# Shaping a minibinder to the helical face of YfcL

In the middle of a helical face on the YfcL protein from Aliiglaciecola sits a glycine. With no side chain to cover it, its backbone lies open to a partner, flanked by histidines, hydrophobic patches and, farther out, acidic residues.

The target sequence: MSQQPLEHFIQQAETQLDQVVDSGTDDELFIASYLHGHFSLIASQALNSEKADVATLDALLTNNLNDAFAQNELEPEDQKKVMTLWQSLLDA

The starting binder, an 88-residue minibinder: DDLVEELARAIVDQARVEIRYLIRLSGGGESEEVVAEIAERFADIIEKLEDGTLSAEEAIRAIREVQREVRRAMREALRRRRARARAQ

A model of the two together, with the target as the first chain:
């Protein structure tokens, strides 16, 4: 019962990310791929957490992304683009 | 048990998405071998998770390795597209 807003958010976010596959620029595809690859497993973790809400998902994903950024896999400009995309999904 | 099923489903969904992104970025020019190799790696991890060979944590770490390889393949596809555009 309390998970229904989180499940709705996850479904909506995945729908928005899928639209990038069909209509995104090359740069948008790369950024969306990065975010989506981290999102799917973290979303599953959030759904199984004690407080399964969007705030918990946001905290878990942000921590995971920051850890990934610390591994220096992504240029700082692209790191910002990933976080901007995530914020736009949260604001939708 | 429910956690394993949910994780396996999430990995399948992730595999579909990652492969779609790679094919889309390559403009359909990515070799069938690279796509098939990536798909096989996801399938192997799912099988091992489901039969208990890998814990959930071990499967997540293995998925991260495949994701790094997908990202490298996507960067290479992007470089090839840019080089082709300049040669025109």
């Amino acid at each position: 019962m309390s998970q229904q807003p989180l499940e709705h958010f996850i479904q909506q976010a995945e729908t928005q990310l899928d639209q990038v596959v069909d209509s995104g620029t090359d740069d948008e595809l790369f950024i969306a791929s990065y975010l989506h690859g981290h999102f799917s497993l973290i979303a599953s973790q959030a759904l199984n957490s004690e407080k399964a809400d969007v705030a918990t998902l946001d905290a878990l994903l942000t921590n995971n992304l920051n850890d990934a950024f610390a591994q220096n896999e992504l240029e700082p400009e692209d790191q910002k683009k990933v976080m901007t995309l995530w914020q736009s999904l949260l604001d939708a | 048990d429910d956690l394993v099923e949910e994780l396996a489903r999430a990995i399948v969904d992730q595999a579909r998405v990652e492969i779609r992104y790679l094919i889309r970025l390559s403009g359909g020019g990515e070799s069938e071998e690279v796509v098939a190799e990536i798909a096989e790696r996801f399938a192997d991890i799912i099988e091992k998770l489901e039969d208990g060979t890998l814990s959930a944590e071990e499967a997540i770490r293995a998925i991260r390795e495949v994701q790094r390889e997908v990202r490298r393949a996507m960067r290479e596809a992007l470089r090839r597209r840019r080089a082709r555009a300049r040669a025109q």

That glycine is the target's Gly37, and the binder approaches it with helices 1 and 3. All structures and outcomes here are computed, and none has been confirmed by experiment. Each mutant is built on, and compared with, the best design so far, called the baseline.

## The loops beside the site

With Leu7Val + Arg75Asn, the binder's predicted affinity stays about where it was. Leu7, on helix 1, only grazes the target's Leu41, so valine has little to lose. On helix 3, Asn75 gives up arginine's hydrogen bond to the backbone of target Glu73 but still rests on target Phe30, suggesting that the bond is dispensable. Neither swap is kept.

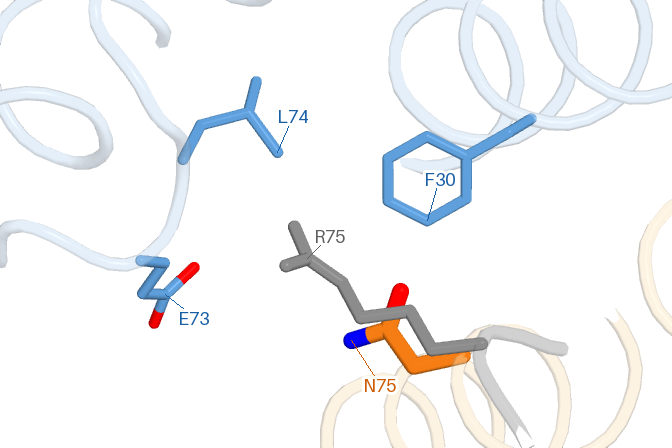
Arg75Asn, with the old side chain in gray, the new one in orange and target Phe30, Glu73 and Leu74 in blue. In every panel, a dashed line is a polar contact in that particular model; the text counts only contacts that most of the models share.

Predicted binding after Glu18Thr + Arg24His is worse than the baseline's. On helix 1, Glu18 merely brushes target Ser33 and Gly37, while Arg24 lies against target Val21 and Leu29 and hydrogen-bonds to the backbone of Val21 and Gly24. Histidine may lack the reach for this, but the mutant cannot be placed reliably on the target, so the cause is uncertain.

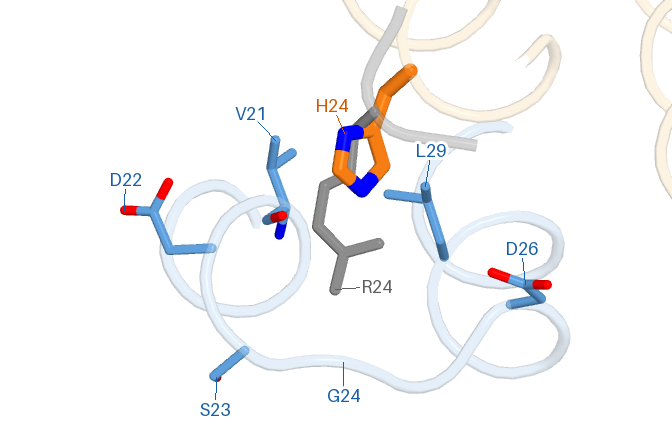
Arg24His near target Val21, Gly24 and Leu29.

## Helix 3 and the aromatic patch

In the Arg64Tyr + Arg71Asn mutant, the binder's modelled hold is stronger. Arg64 only skims the surface around target Leu41, whereas tyrosine sets its ring on that leucine and hydrogen-bonds to target Asn64. Asn71 keeps contact with target Tyr34 but loses Phe30 and a salt bridge to Glu73. A ring plausibly suits the leucine better than a charge does, though either swap could be responsible. Both enter the baseline.

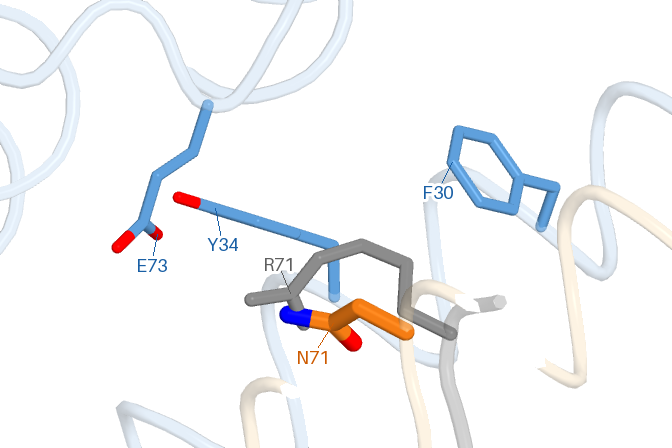
Arg71Asn beside target Phe30, Tyr34 and Glu73.

With Ile11Ala + Met74Tyr, predicted binding weakens. Ala11 loses a faint contact with target Leu41, and Tyr74 adds target Leu29 to methionine's contact with Phe30. Meanwhile, the binder's Leu25 and Arg81 stop packing against target Asp26, and its Tyr21 stops packing against target His36. The bulky ring may displace its neighbors, but its effect cannot be separated from the alanine's.

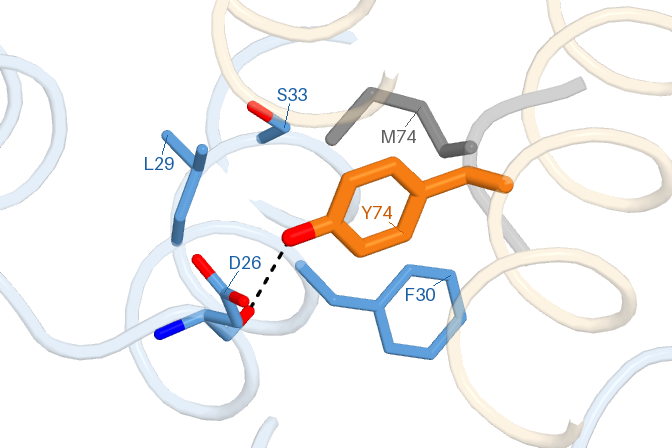
Met74Tyr among target Asp26, Leu29, Phe30 and Ser33.

## Along helix 1

With Arg20Asn, the binder's computed affinity falls. Arginine forms a salt bridge with target Asp18 and leans on target Val21, while the short, neutral asparagine makes no lasting contact. This lone swap suggests that the position needs reach, positive charge or both.

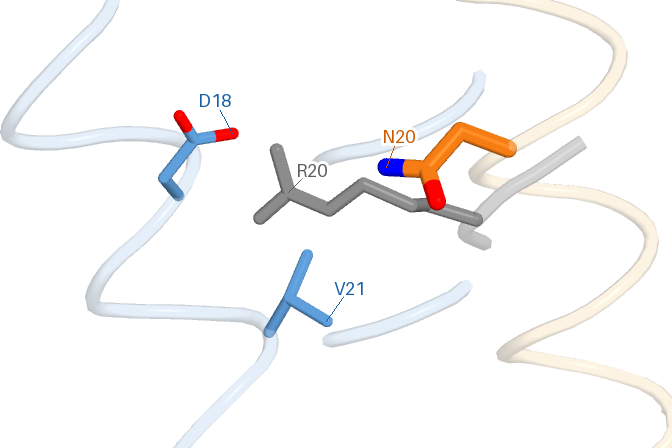
Arg20Asn opposite target Asp18 and Val21.

Expected binding after Glu6Asp is on par with the baseline's. The shorter acid loses a hydrogen bond to target Asn48, and the binder's Leu3 settles against that residue. The bond may be worth little, or the new packing may offset it. Glu6 stays.

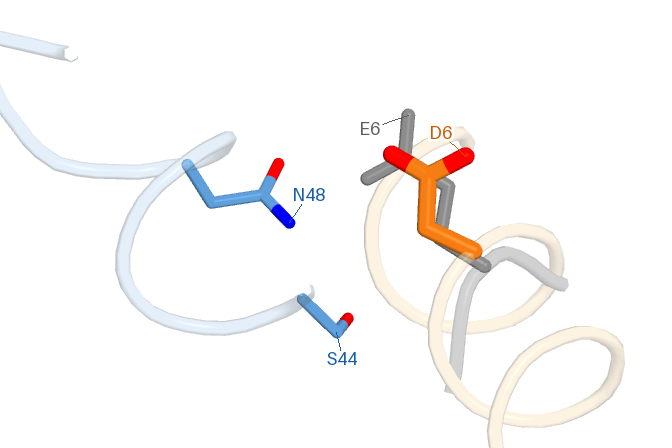
Glu6Asp near target Ser44 and Asn48.

In the Gln14Asp + Gln67His mutant, the predicted hold is essentially unchanged. Both glutamines hydrogen-bond to the backbone of target Gly37. His67 preserves its bond, while Asp14 bonds to target His36 and Ser40 instead, and the binder's Glu18 picks up His36 and Gly37. The polar network seems to rearrange without net gain, and the baseline stands.

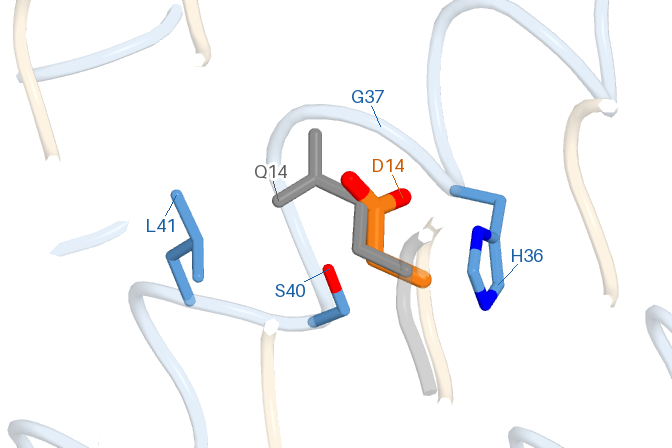
Gln14Asp with target His36, Gly37 and Ser40.

With Leu3Glu + Tyr21Phe, modelled binding improves. Glu3 gives up only a light touch on target Asn48. Without the hydroxyl, the binder's Phe21 loses tyrosine's hydrogen bond and packing with target His36, but adds Val20 to its contacts with target Val21, Leu29, Ala32 and Ser33. The binder's Glu18 now bonds to His36 and the Gly37 backbone. A plain ring probably suits this largely nonpolar pocket, although the swaps are not tested apart. Both are carried forward.

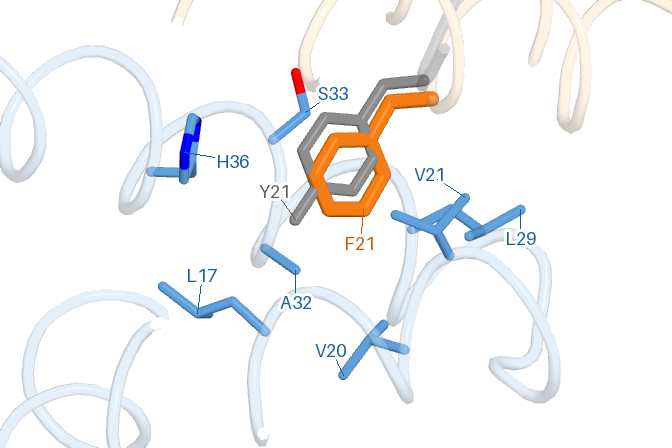
Tyr21Phe among target Val20, Val21, Leu29, Ala32 and His36.

## The nonpolar surfaces around the glycine

With Ala10Gln + Asn71Ile, predicted affinity falls sharply. Position 10 makes only glancing contact with target Ser40 before and after. Ile71 adds target Phe30 to the existing Tyr34 contact, while the binder's Glu18 stops packing against target Ser33. These modest changes do not explain so large a drop.

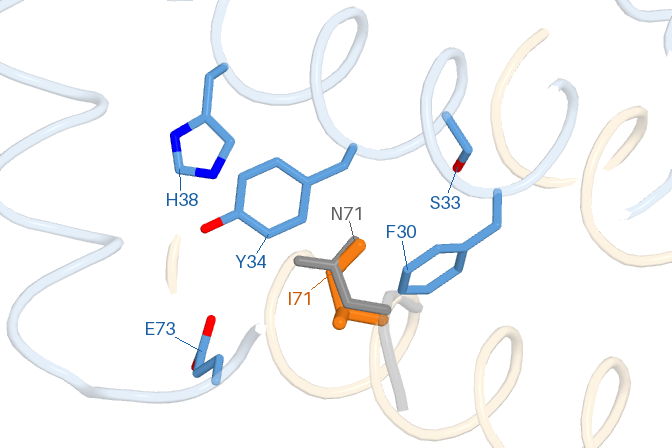
Asn71Ile beside target Phe30 and Tyr34.

Computed binding after Ile11Leu + Phe21Ile is far worse than the baseline's. Ile11 hardly reaches target Leu41, but Phe21 occupies the pocket by target Val20 and Leu29. A smaller, branched side chain may fill it poorly, though the mutant yields no trustworthy bound structure in which to check.

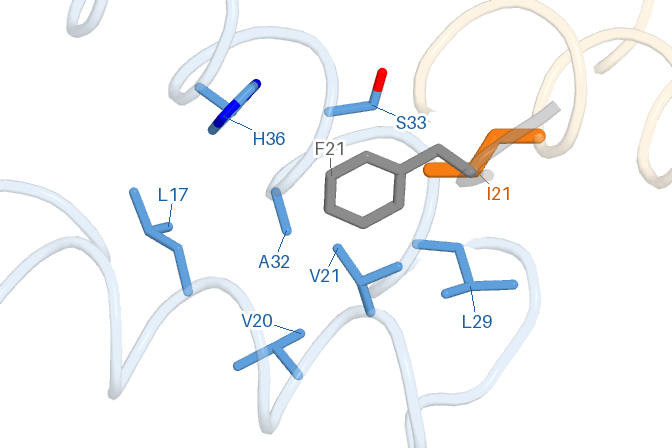
Phe21Ile with target Val20, Val21, Leu29 and Ala32.

In the Phe21Tyr + Arg24Ala mutant, the binder's expected hold is much weaker. Tyrosine regains its bond to target His36 as the binder's Glu18 loses its own. Alanine cannot replace arginine's bonds to the backbone of target Val21 and Gly24, and scarcely meets Leu29. Since earlier baselines accommodate Tyr21, losing Arg24 probably accounts for a good part of the drop.

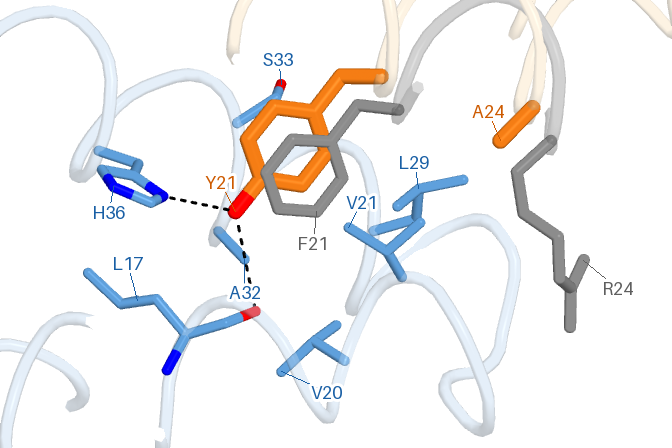
Phe21Tyr + Arg24Ala facing target Val21, Leu29 and His36.

With Tyr64Phe, predicted binding improves greatly. The ring loses its hydrogen bond to target Asn64 but still lies against that residue and Leu41, and now also meets target His38 and Ile42. Removing the hydroxyl apparently lets it nestle more closely, and the gain comes despite a lost salt bridge between binder Arg68 and target Glu73. Phe64 joins the baseline.

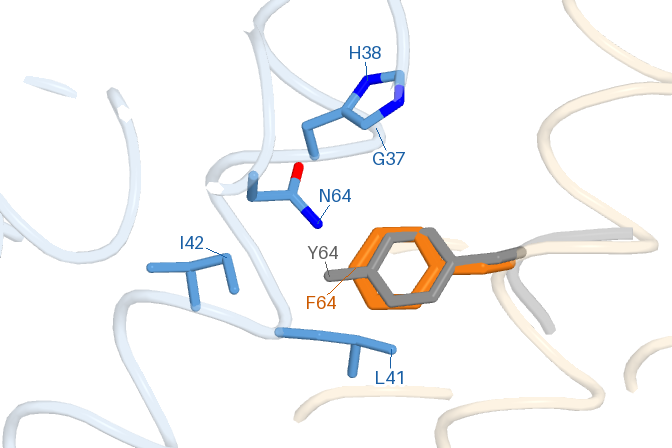
Tyr64Phe against target His38, Leu41, Ile42 and Asn64.

With Phe21Val + Arg24Phe, modelled affinity falls steeply. Valine retains only target Leu29 and Ser33 from the ring's pocket. Phe24 still touches Leu29, but its side chain cannot donate arginine's hydrogen bonds to the target backbone. An underfilled pocket and the missing bonds may both contribute.

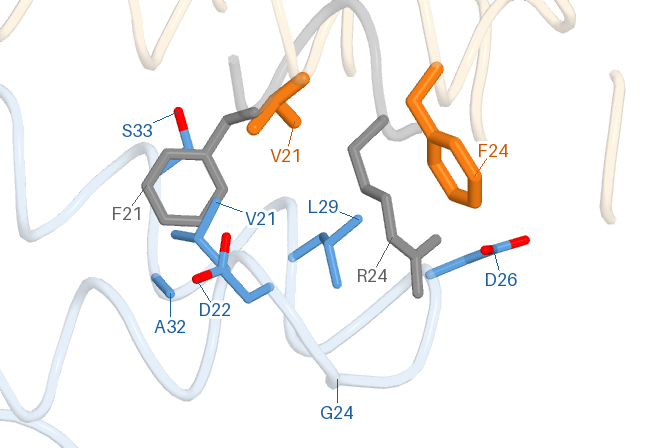
Phe21Val + Arg24Phe near target Val21, Gly24, Leu29 and Ser33.

## From the rim to the center

Predicted binding after Glu3Asn + Arg68Trp is far worse than the baseline's. Asn3 turns a slight contact with target Asn48 into a hydrogen bond. Trp68 trades arginine's bond to target Gln71 for packing against Ala68, Gln71 and Glu73. A large neutral ring may suit this polar, acidic rim poorly, but neither swap is isolated.

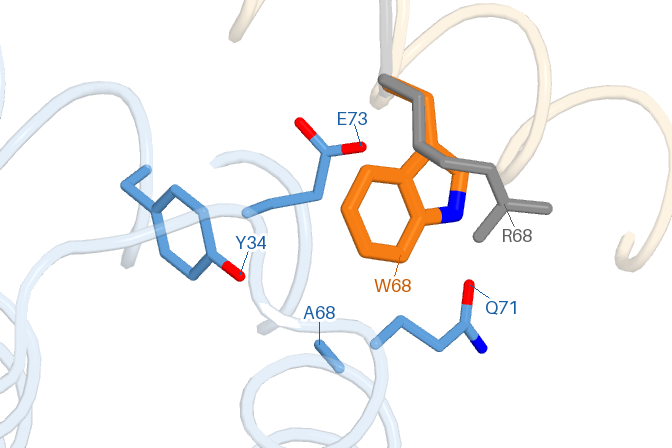
Arg68Trp beside target Ala68, Gln71 and Glu73.

In the Ala10Val + Ile63Ala mutant, the computed hold is stronger. Position 10 exchanges a backbone hydrogen bond with target Ser40 for packing against Ser44. The smaller Ala63 still meets target Leu41, and the binder's Gln14 shifts from Gly37 and Ser40 onto that leucine. Adding bulk on one helix while trimming the other may improve the fit, and both swaps are kept.

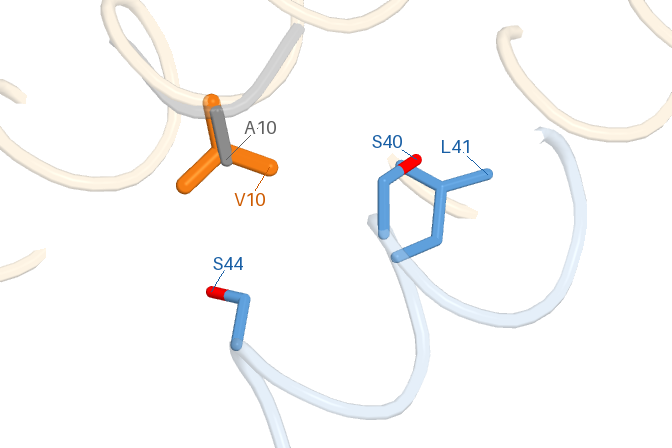
Ala10Val near target Ser40, Leu41 and Ser44.

With Gln67His, expected binding weakens greatly. Glutamine simply rests on target Gly37, while histidine adds packing and hydrogen bonds with target Tyr34 and His38. However, the binder's Glu18 loses its bonds to target Ser33 and His36. The earlier His67 mutant, which holds steady, also carries Asp14 and gains Glu18 bonds, so histidine's cost seems to depend on its surroundings. Gln67 stays.

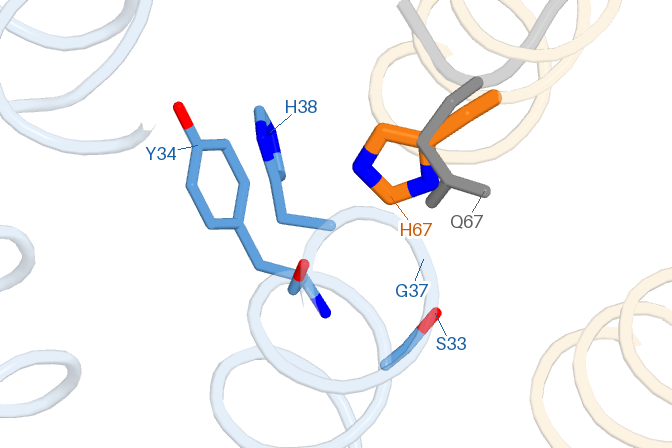
Gln67His among target Ser33, Tyr34, Gly37 and His38.

## The whole interface

The best design carries Leu3Glu + Ala10Val + Tyr21Phe + Ile63Ala + Arg64Phe + Arg71Asn. Its interface is modelled with confidence, and it is predicted to bind far better than the starting binder.

Its sequence: DDEVEELARVIVDQARVEIRFLIRLSGGGESEEVVAEIAERFADIIEKLEDGTLSAEEAIRAAFEVQREVNRAMREALRRRRARARAQ

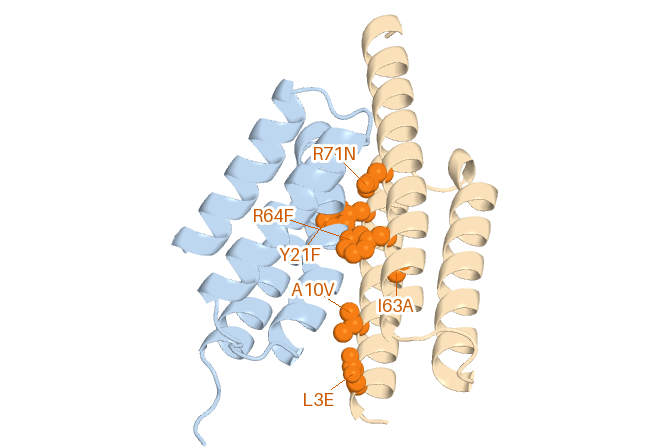
The final complex, with the target in pale blue, the binder in pale orange and side chains that differ from the start as orange spheres.

The predictions favor a phenylalanine on each side of the target's Gly37. The clearest case is binder position 64, against target His38, Leu41 and Ile42. The other, supported only by paired swaps, is position 21, in the pocket by target Val20 and Leu29. Beside that pocket they favor long, positive side chains: Arg20 for the target's Asp18 and Asp22, and probably Arg24 for its backbone.

Near the center, the preferred binder pairs Val10 with a small Ala63, keeps Gln67 and Asn71, and leaves Glu18 bonded to target Ser33 and His36. Positions 6, 7 and 75 appear more forgiving. The predictions discourage shortening Arg20 or placing histidine at 67 in this setting. Less certainly, they discourage replacing Arg24, shrinking Phe21 and adding large rings at 68 or 74, even when those rings make new contacts.